# Fitting a minibinder to a fungal phosphoglycerate mutase family protein

A phenylalanine projects from a helix of this fungal phosphoglycerate mutase family protein, beside a shallow stretch of glycines and alanines. A 66-residue minibinder covers this site with its second and third helices. Nothing here was measured: all structures and effects on binding are a model's predictions.

Target sequence: MGWFDDSSDQAQAYEEVTQRPHEAKWSHELIGGAAAYEAAKAYEDHVAQNGHPDEHAQAKEILAGAIGFFVDREVETKGLDFIDREKAKRHAQQQAEEQLNNQYGDRW

Starting binder: SVEATIRFLEHELRTGRDDLSALFRGYAIADRWLRREAKTEEDKRRFRELKRRFHEAIEEAKRRRQ

In silico complex, binder last:
Amino acid sequence: MGWFDDSSDQAQAYEEVTQRPHEAKWSHELIGGAAAYEAAKAYEDHVAQNGHPDEHAQAKEILAGAIGFFVDREVETKGLDFIDREKAKRHAQQQAEEQLNNQYGDRW
Amino acid sequence: SVEATIRFLEHELRTGRDDLSALFRGYAIADRWLRREAKTEEDKRRFRELKRRFHEAIEEAKRRRQ
């Protein structure tokens, strides 16, 4: 996994959310970090199947969709209505786009 | 326009069943229009329903990959 190393906040958030949900200290940052990690996986799966998107906006939309899907599912299935979904999605998108640019910024 | 966007999203649901990236894009577009572009309660309801349809399509597509 090239976007987020194992010691990153995002990798740790993803592990906490998926492996230890009963111990998780839920916040928009935790869900957002986990969502960014998942979005990176979704993007790399897209690239493996389809190649890179032709446009930066298309890449951002793939990330946004994966993030939105993950956040909405976690909030709804775990009863986390106290979480600000907009903040979680924005937090995740900022982190994912930063890594998109680090990994592939020269493409656009 | 609202109508053109809804028609596009309905088309994507019909044609993107096995393409997770297309489904994620559709989800993002529906979510953005729900939050930012839809002005009437009826239009918000339409995008909310499309968002749910993309959610379900994504879940189904993920199941098929197993």
């Amino acid at each position: 996994m090239g976007w987020f190393d194992d010691s990153s906040d995002q990798a740790q958030a993803y592990e906490e959310v998926t492996q230890r949900p009963h111990e998780a200290k839920w916040s928009h940052e935790l869900i957002g970090g986990a969502a960014a990690y998942e979005a990176a996986k979704a993007y790399e799966d897209h690239v493996a199947q389809n190649g890179h998107p032709d446009e930066h906006a298309q890449a951002k939309e793939i990330l946004a969709g994966a993030i939105g899907f993950f956040v909405d599912r976690e909030v709804e299935t775990k009863g986390l209505d106290f979480i600000d979904r907009e903040k979680a999605k924005r937090h995740a998108q900022q982190q994912a786009e930063e890594q998109l640019n680090n990994q592939y910024g020269d493409r656009w | 326009s609202v109508e053109a966007t809804i028609r596009f999203l309905e088309h994507e649901l019909r044609t993107g069943r096995d393409d997770l990236s297309a489904l994620f894009r559709g989800y993002a577009i529906a979510d953005r229009w729900l939050r930012r572009e839809a002005k009437t309660e009826e239009d918000k309801r339409r995008f909310r329903e499309l968002k749910r349809r993309f959610h379900e399509a994504i879940e189904e597509a993920k199941r098929r990959r197993q």

Each trial alters the running best, initially the starting binder, and is compared with it.

## The middle of helix 2

Q: What does the binder's Tyr27 to Lys do?

A: It is computed to be unfavorable. Tyrosine lies against the target's Gly68 and Phe69 and hydrogen-bonds to Asp72. Lysine could pair with aspartate, but the variant cannot be placed reliably, suggesting that charge is no substitute for the ring.

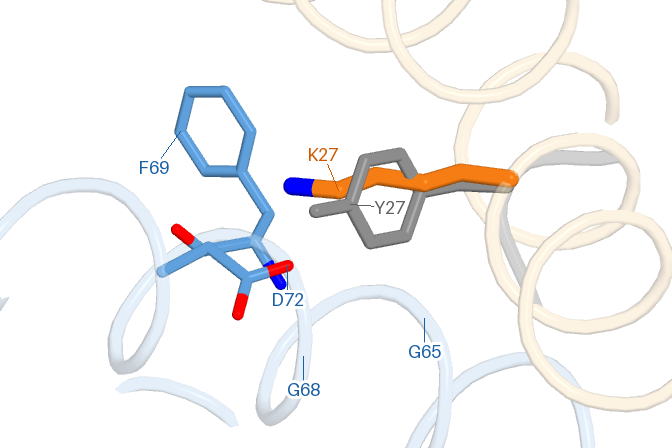
Tyr27 to Lys, overlaid on the earlier pose, with the old side chain gray, the new one orange and the target's Gly65, Gly68, Phe69 and Asp72 blue. Throughout, dashed lines are the polar contacts of just the one model drawn; the description keeps to bonds found in a majority of the models.

Q: How does the neighboring Ala28 to Lys fare?

A: This replacement is expected to hurt. Alanine rests against the target's Ala64, and with lysine the pose becomes uncertain. The helices probably approach too closely for a long side chain.

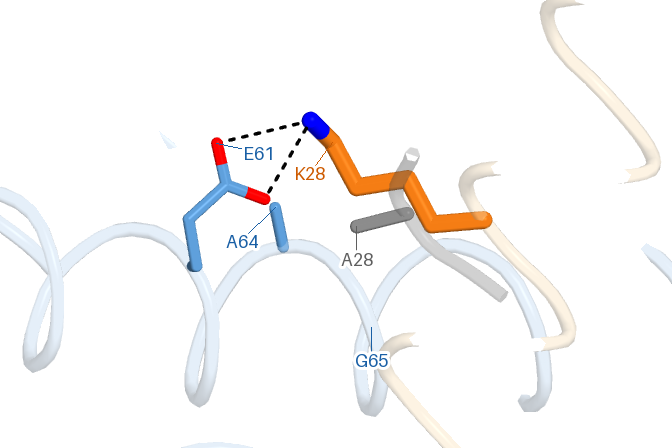
Ala28 to Lys, with the target's Glu61, Ala64 and Gly65.

## Positions on helices 2 and 3

Q: What follows from Arg25 to Gln together with Arg65 to Gln?

A: The pair is predicted to boost binding greatly and becomes the running best. On helix 2, Arg25 contacts the target's Glu61, while Gln25 also reaches Ile62. On helix 3, Arg65 grazes the target's Gln49, and Gln65 has no consistent partner. A closer fit at 25 is plausible, but neither replacement is isolated.

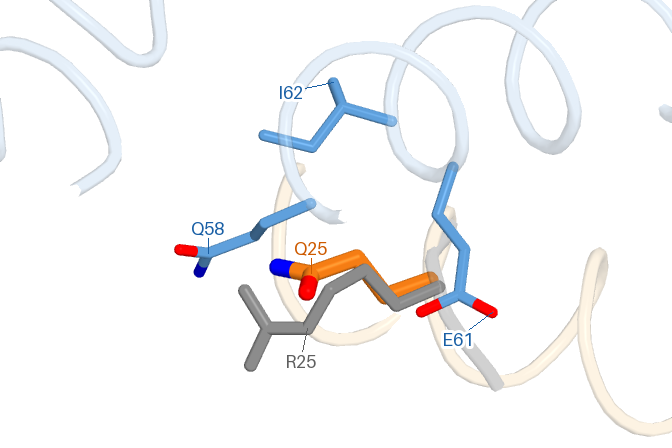
Arg25 to Gln, with the target's Gln58, Glu61 and Ile62.

Q: What about His55 to Gly on helix 3?

A: It is expected to help, and is kept. Histidine leans on the target's Phe69 and Arg73, whereas glycine only brushes Phe69. Lost contact does not explain a gain, though removing the side chain may let the helix settle.

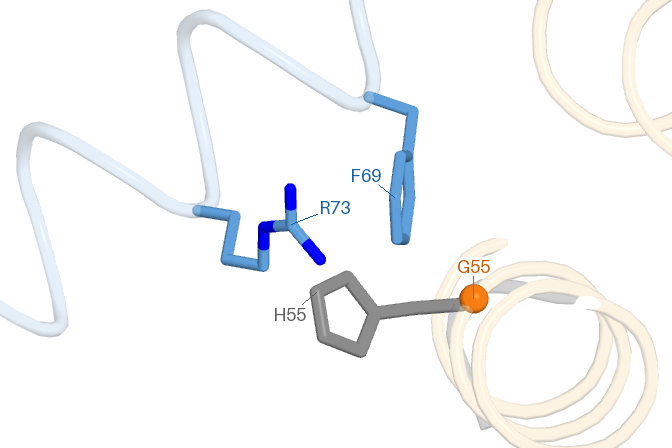
His55 to Gly, with the target's Phe69 and Arg73.

## Along helix 2

Q: How do Ala28 to Gly and Arg35 to Leu fare together?

A: They are predicted to diminish binding. Glycine gives up the target's Ala64 and just skims Gly65. Leucine still meets the target's Glu86 but cannot form arginine's salt bridge. Either loss could matter, as could glycine's tendency to loosen helices.

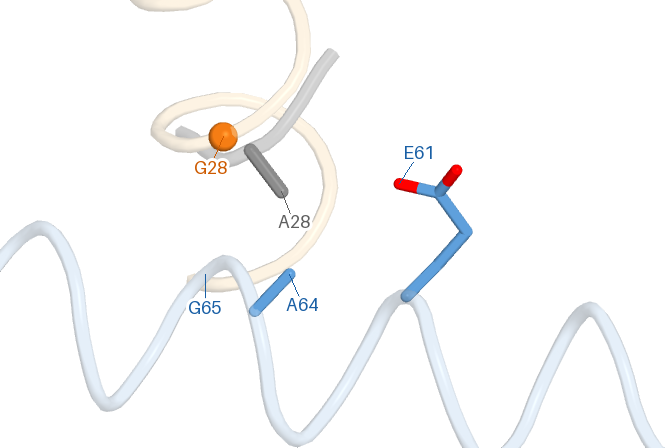
Ala28 to Gly, with the target's Glu61, Ala64 and Gly65.

Q: What happens with Phe24 to Tyr plus Gln25 to Tyr?

A: The combination is computed to be unfavorable. Tyr24 retains phenylalanine's target partners, Ala42, Gly65, Ala66 and Phe69. Tyr25 touches the target's Gln58 and Glu61 but lacks glutamine's hydrogen bond to Gln58 and contact with Ile62. This trial alone cannot divide the cost.

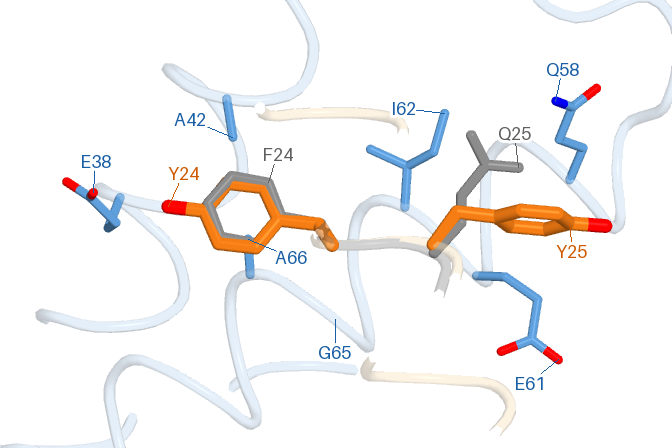
Phe24 to Tyr and Gln25 to Tyr, with the target's Glu38, Ala42, Gln58, Glu61, Ile62, Gly65 and Ala66.

Q: And Asp19 to Ile, in the preceding loop, with Phe24 to Ile?

A: These are expected to hurt badly, and no dependable pose emerges. Asp19 only grazes the target's Asn50, while Phe24 fills the shallow patch around Gly65. Losing the ring is the likelier cause, although the loop replacement may contribute.

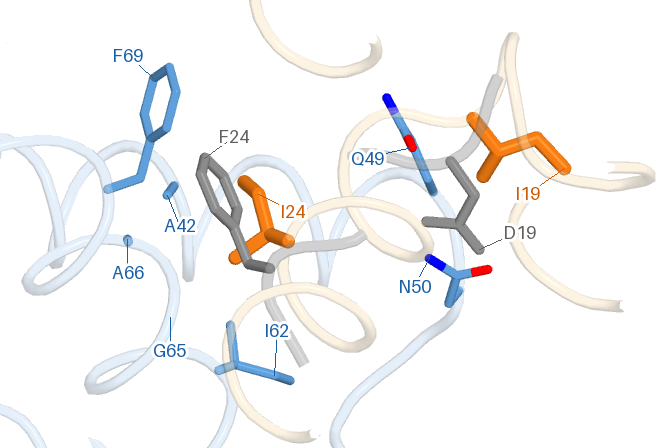
Phe24 to Ile and Asp19 to Ile, with the target's Ala42, Gln49, Asn50, Ile62, Gly65, Ala66 and Phe69.

Q: What does Phe24 to Val do alone?

A: It is predicted to diminish binding. Valine keeps the target's Gly65 and Ala66 and picks up Ile62, but loses Ala42 and Phe69. A short, branched side chain apparently cannot span the patch.

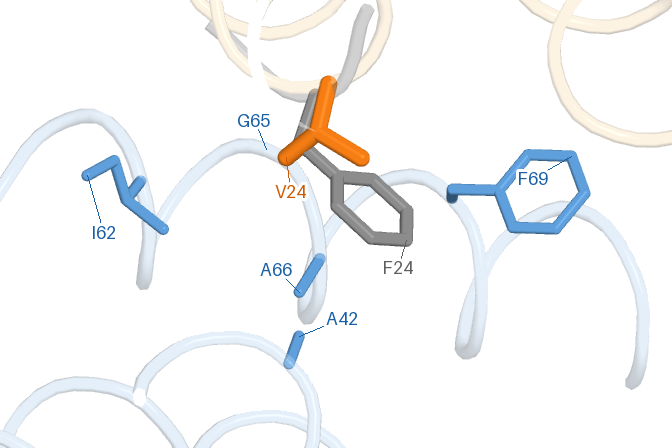
Phe24 to Val, with the target's Ala42, Ile62, Gly65, Ala66 and Phe69.

Q: How does Ala28 to Tyr compare?

A: This one is computed to be unfavorable. Tyrosine keeps the target's Ala64 and adds Glu61, but the binder's Ile29 loses its contact with Glu61 and Arg32 its salt bridge. The bulky ring seems to displace useful neighbors.

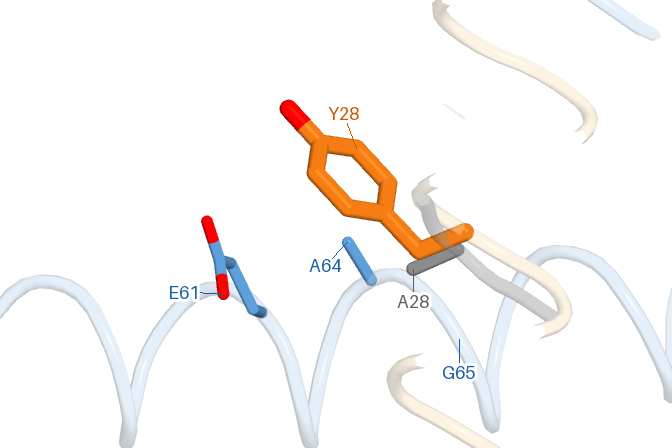
Ala28 to Tyr, with the target's Glu61, Ala64 and Gly65.

## Around the target's Glu61 and Phe69

Q: What comes of Gln25 to Arg with Gly55 to Val?

A: A large drop in binding is predicted. Arginine forms a salt bridge with the target's Glu61 but gives up Gln58 and Ile62. Valine presses on the target's Phe69, which glycine only brushed. The new contacts evidently do not compensate, and either replacement may be responsible.

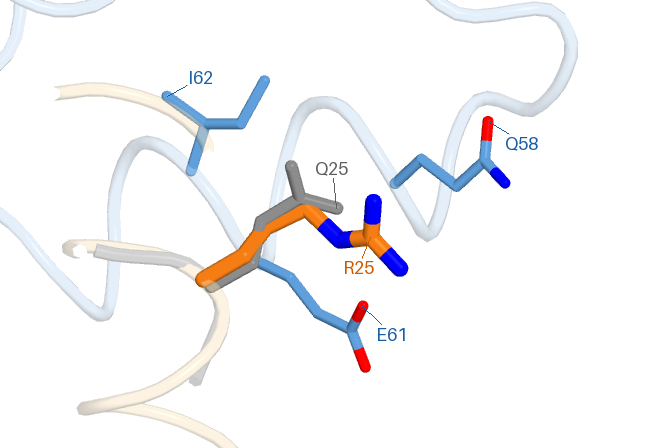
Gln25 to Arg, with the target's Gln58, Glu61 and Ile62.

Q: What is the effect of Tyr27 to Trp?

A: It is expected to hurt. Tryptophan covers the target's Gly68, Phe69 and Asp72, but the hydrogen bond to Asp72 disappears, as does the salt bridge from the binder's Asp31 to the target's Lys89. Tyrosine's well-placed hydroxyl seems worth more than a larger ring.

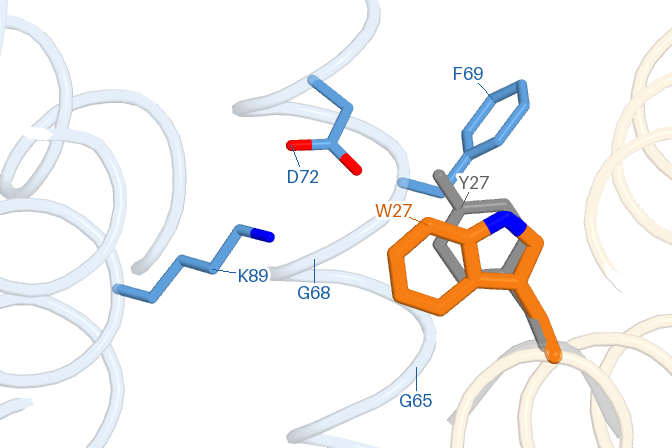
Tyr27 to Trp, with the target's Gly65, Gly68, Phe69, Asp72 and Lys89.

Q: How does Gln25 to Tyr fare by itself?

A: Alone, it is computed to be unfavorable. The ring meets the target's Gln58 and Glu61, again without the hydrogen bond or Ile62 contact, and the binder's Ile29 leaves Glu61. This partly polar spot appears to suit a slimmer side chain.

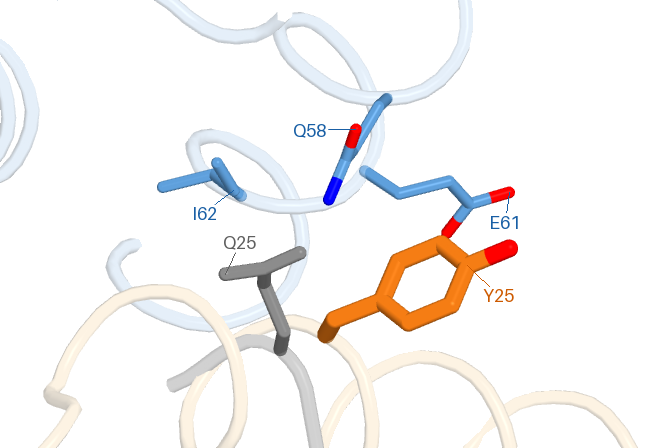
Gln25 to Tyr, with the target's Gln58, Glu61 and Ile62.

Q: And Gln25 to Leu?

A: Leucine is predicted to diminish binding sharply. It retains only the target's Glu61, which the binder's Ile29 again loses. Leucine is near glutamine in size but cannot hydrogen-bond through its side chain, so size alone seems insufficient.

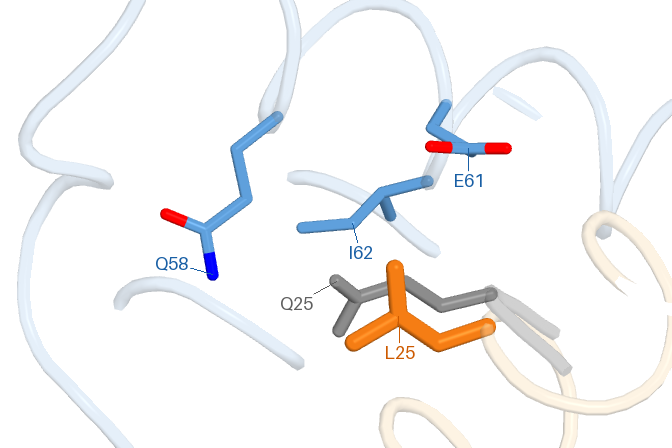
Gln25 to Leu, with the target's Gln58, Glu61 and Ile62.

## The charged edges of helix 3

Q: What does Lys51 to His do?

A: It is computed to be favorable and carries forward. Lysine forms a salt bridge with the target's Asp72 but sits near the like-charged Lys89. Histidine, mostly neutral, makes only glancing contact with Asp72, and the binder's Asp31 loses its bridge to Lys89. Relief from repulsion may outweigh these losses.

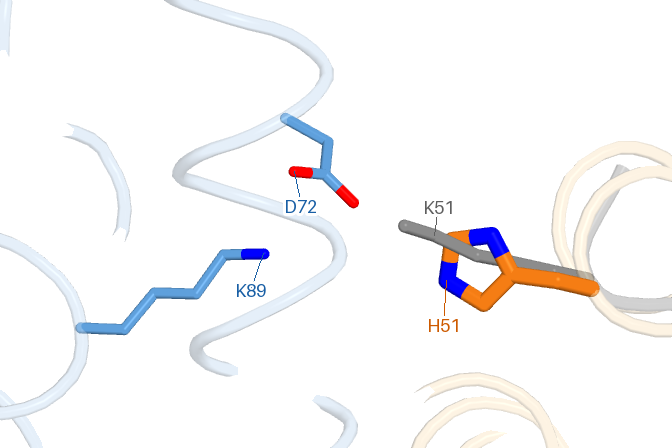
Lys51 to His, with the target's Asp72 and Lys89.

Q: What about Lys62 to Leu?

A: This is predicted to boost binding, giving a new running best. Lysine pairs with the target's Glu38 and touches Phe69. Leucine gives up the salt bridge but nestles against the target's Phe69 and Phe70, rings that probably prefer a nonpolar neighbor.

Helix 2 also adjusts. Its Ser21 leaves the target's His46 and Ile62 for Val47, while its Leu20 takes up His46 and its Phe24 reaches Ile62.

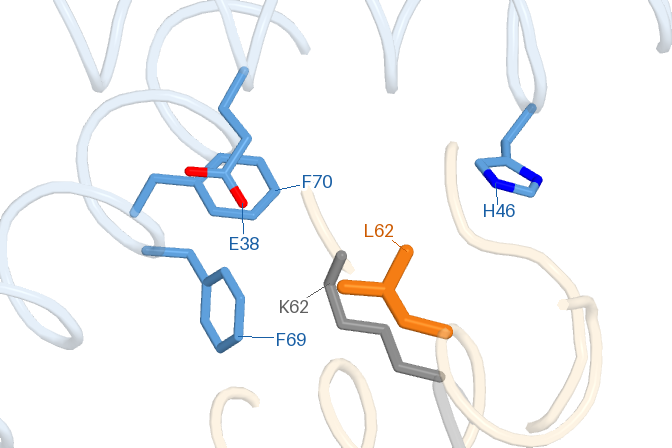
Lys62 to Leu, with the target's Glu38, His46, Phe69 and Phe70.

## The patch beside the target's Phe69

Q: How does Phe24 to Tyr fare alone?

A: It is expected to hurt. Tyrosine keeps the target's Ala42, Gly65 and Ala66 but trades Ile62 for Phe69. The binder's Ser21 regains a hydrogen bond to the target's His46, while the contacts of its Leu20 with His46 and Tyr27 with Gly65 vanish. The hydroxyl may sit poorly in this nonpolar patch.

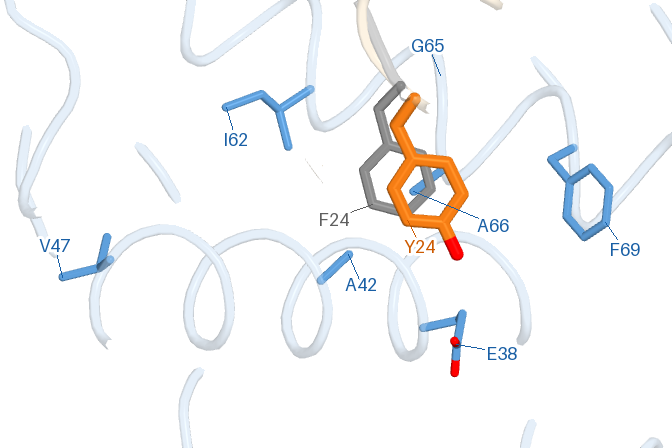
Phe24 to Tyr, with the target's Glu38, Ala42, Val47, Ile62, Gly65, Ala66 and Phe69.

Q: What happens with Gly55 to Val and Glu59 to Thr?

A: Together they are computed to be unfavorable. Valine, like glycine, scarcely reaches the target's Phe69, and threonine loses most of glutamate's contact with that ring. The binder's Asp31 also ends up near the target's like-charged Asp72. Neither replacement can be singled out.

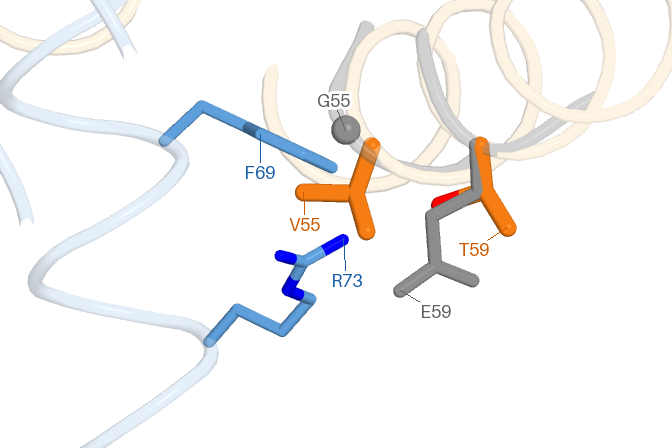
Glu59 to Thr and Gly55 to Val, with the target's Phe69 and Arg73.

## What this target wants

The overall best carries Arg25 to Gln, Lys51 to His, His55 to Gly, Lys62 to Leu and Arg65 to Gln. It is predicted to bind far better than the start, with a confidently modelled interface.

Final binder: SVEATIRFLEHELRTGRDDLSALFQGYAIADRWLRREAKTEEDKRRFRELHRRFGEAIEEALRRQQ

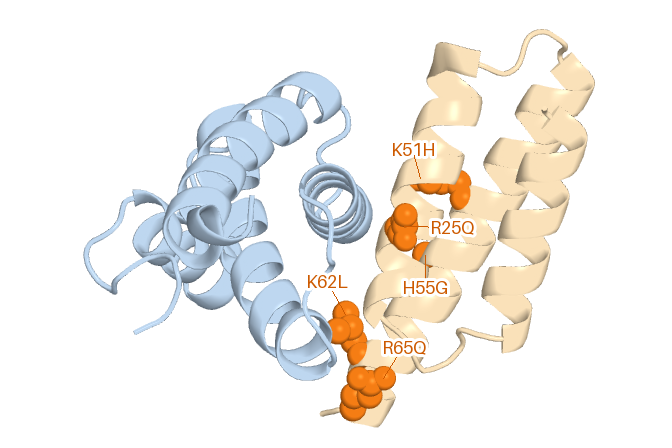
The final complex, with the target pale blue, the binder pale orange and side chains that differ from the start as orange spheres.

On helix 2, the predictions favor phenylalanine at 24 over the target's Ala42, Ile62, Gly65 and Ala66, and tyrosine at 27, against Phe69 and hydrogen-bonded to Asp72. They favor glutamine at 25, which touches the target's Ile62 and now hydrogen-bonds to Glu61, and a compact alanine at 28. The binder's Arg32 and Arg35 supply salt bridges to the target's Glu61 and Glu86.

On helix 3, they favor leucine at 62 against the target's Phe69 and Phe70, glycine over histidine at 55, and histidine over lysine at 51. The binder's Ile58 and Glu59 also border Phe69, and its Gln65 now hydrogen-bonds to the target's His46, though none of these was tested alone.

The predictions argue against a short branched side chain or added hydroxyl at 24, leucine or tyrosine at 25, lysine or tryptophan at 27, and bulk at 28. A salt bridge is not automatically worth keeping here, particularly when it brings a like charge close or occupies a spot that could offer nonpolar packing.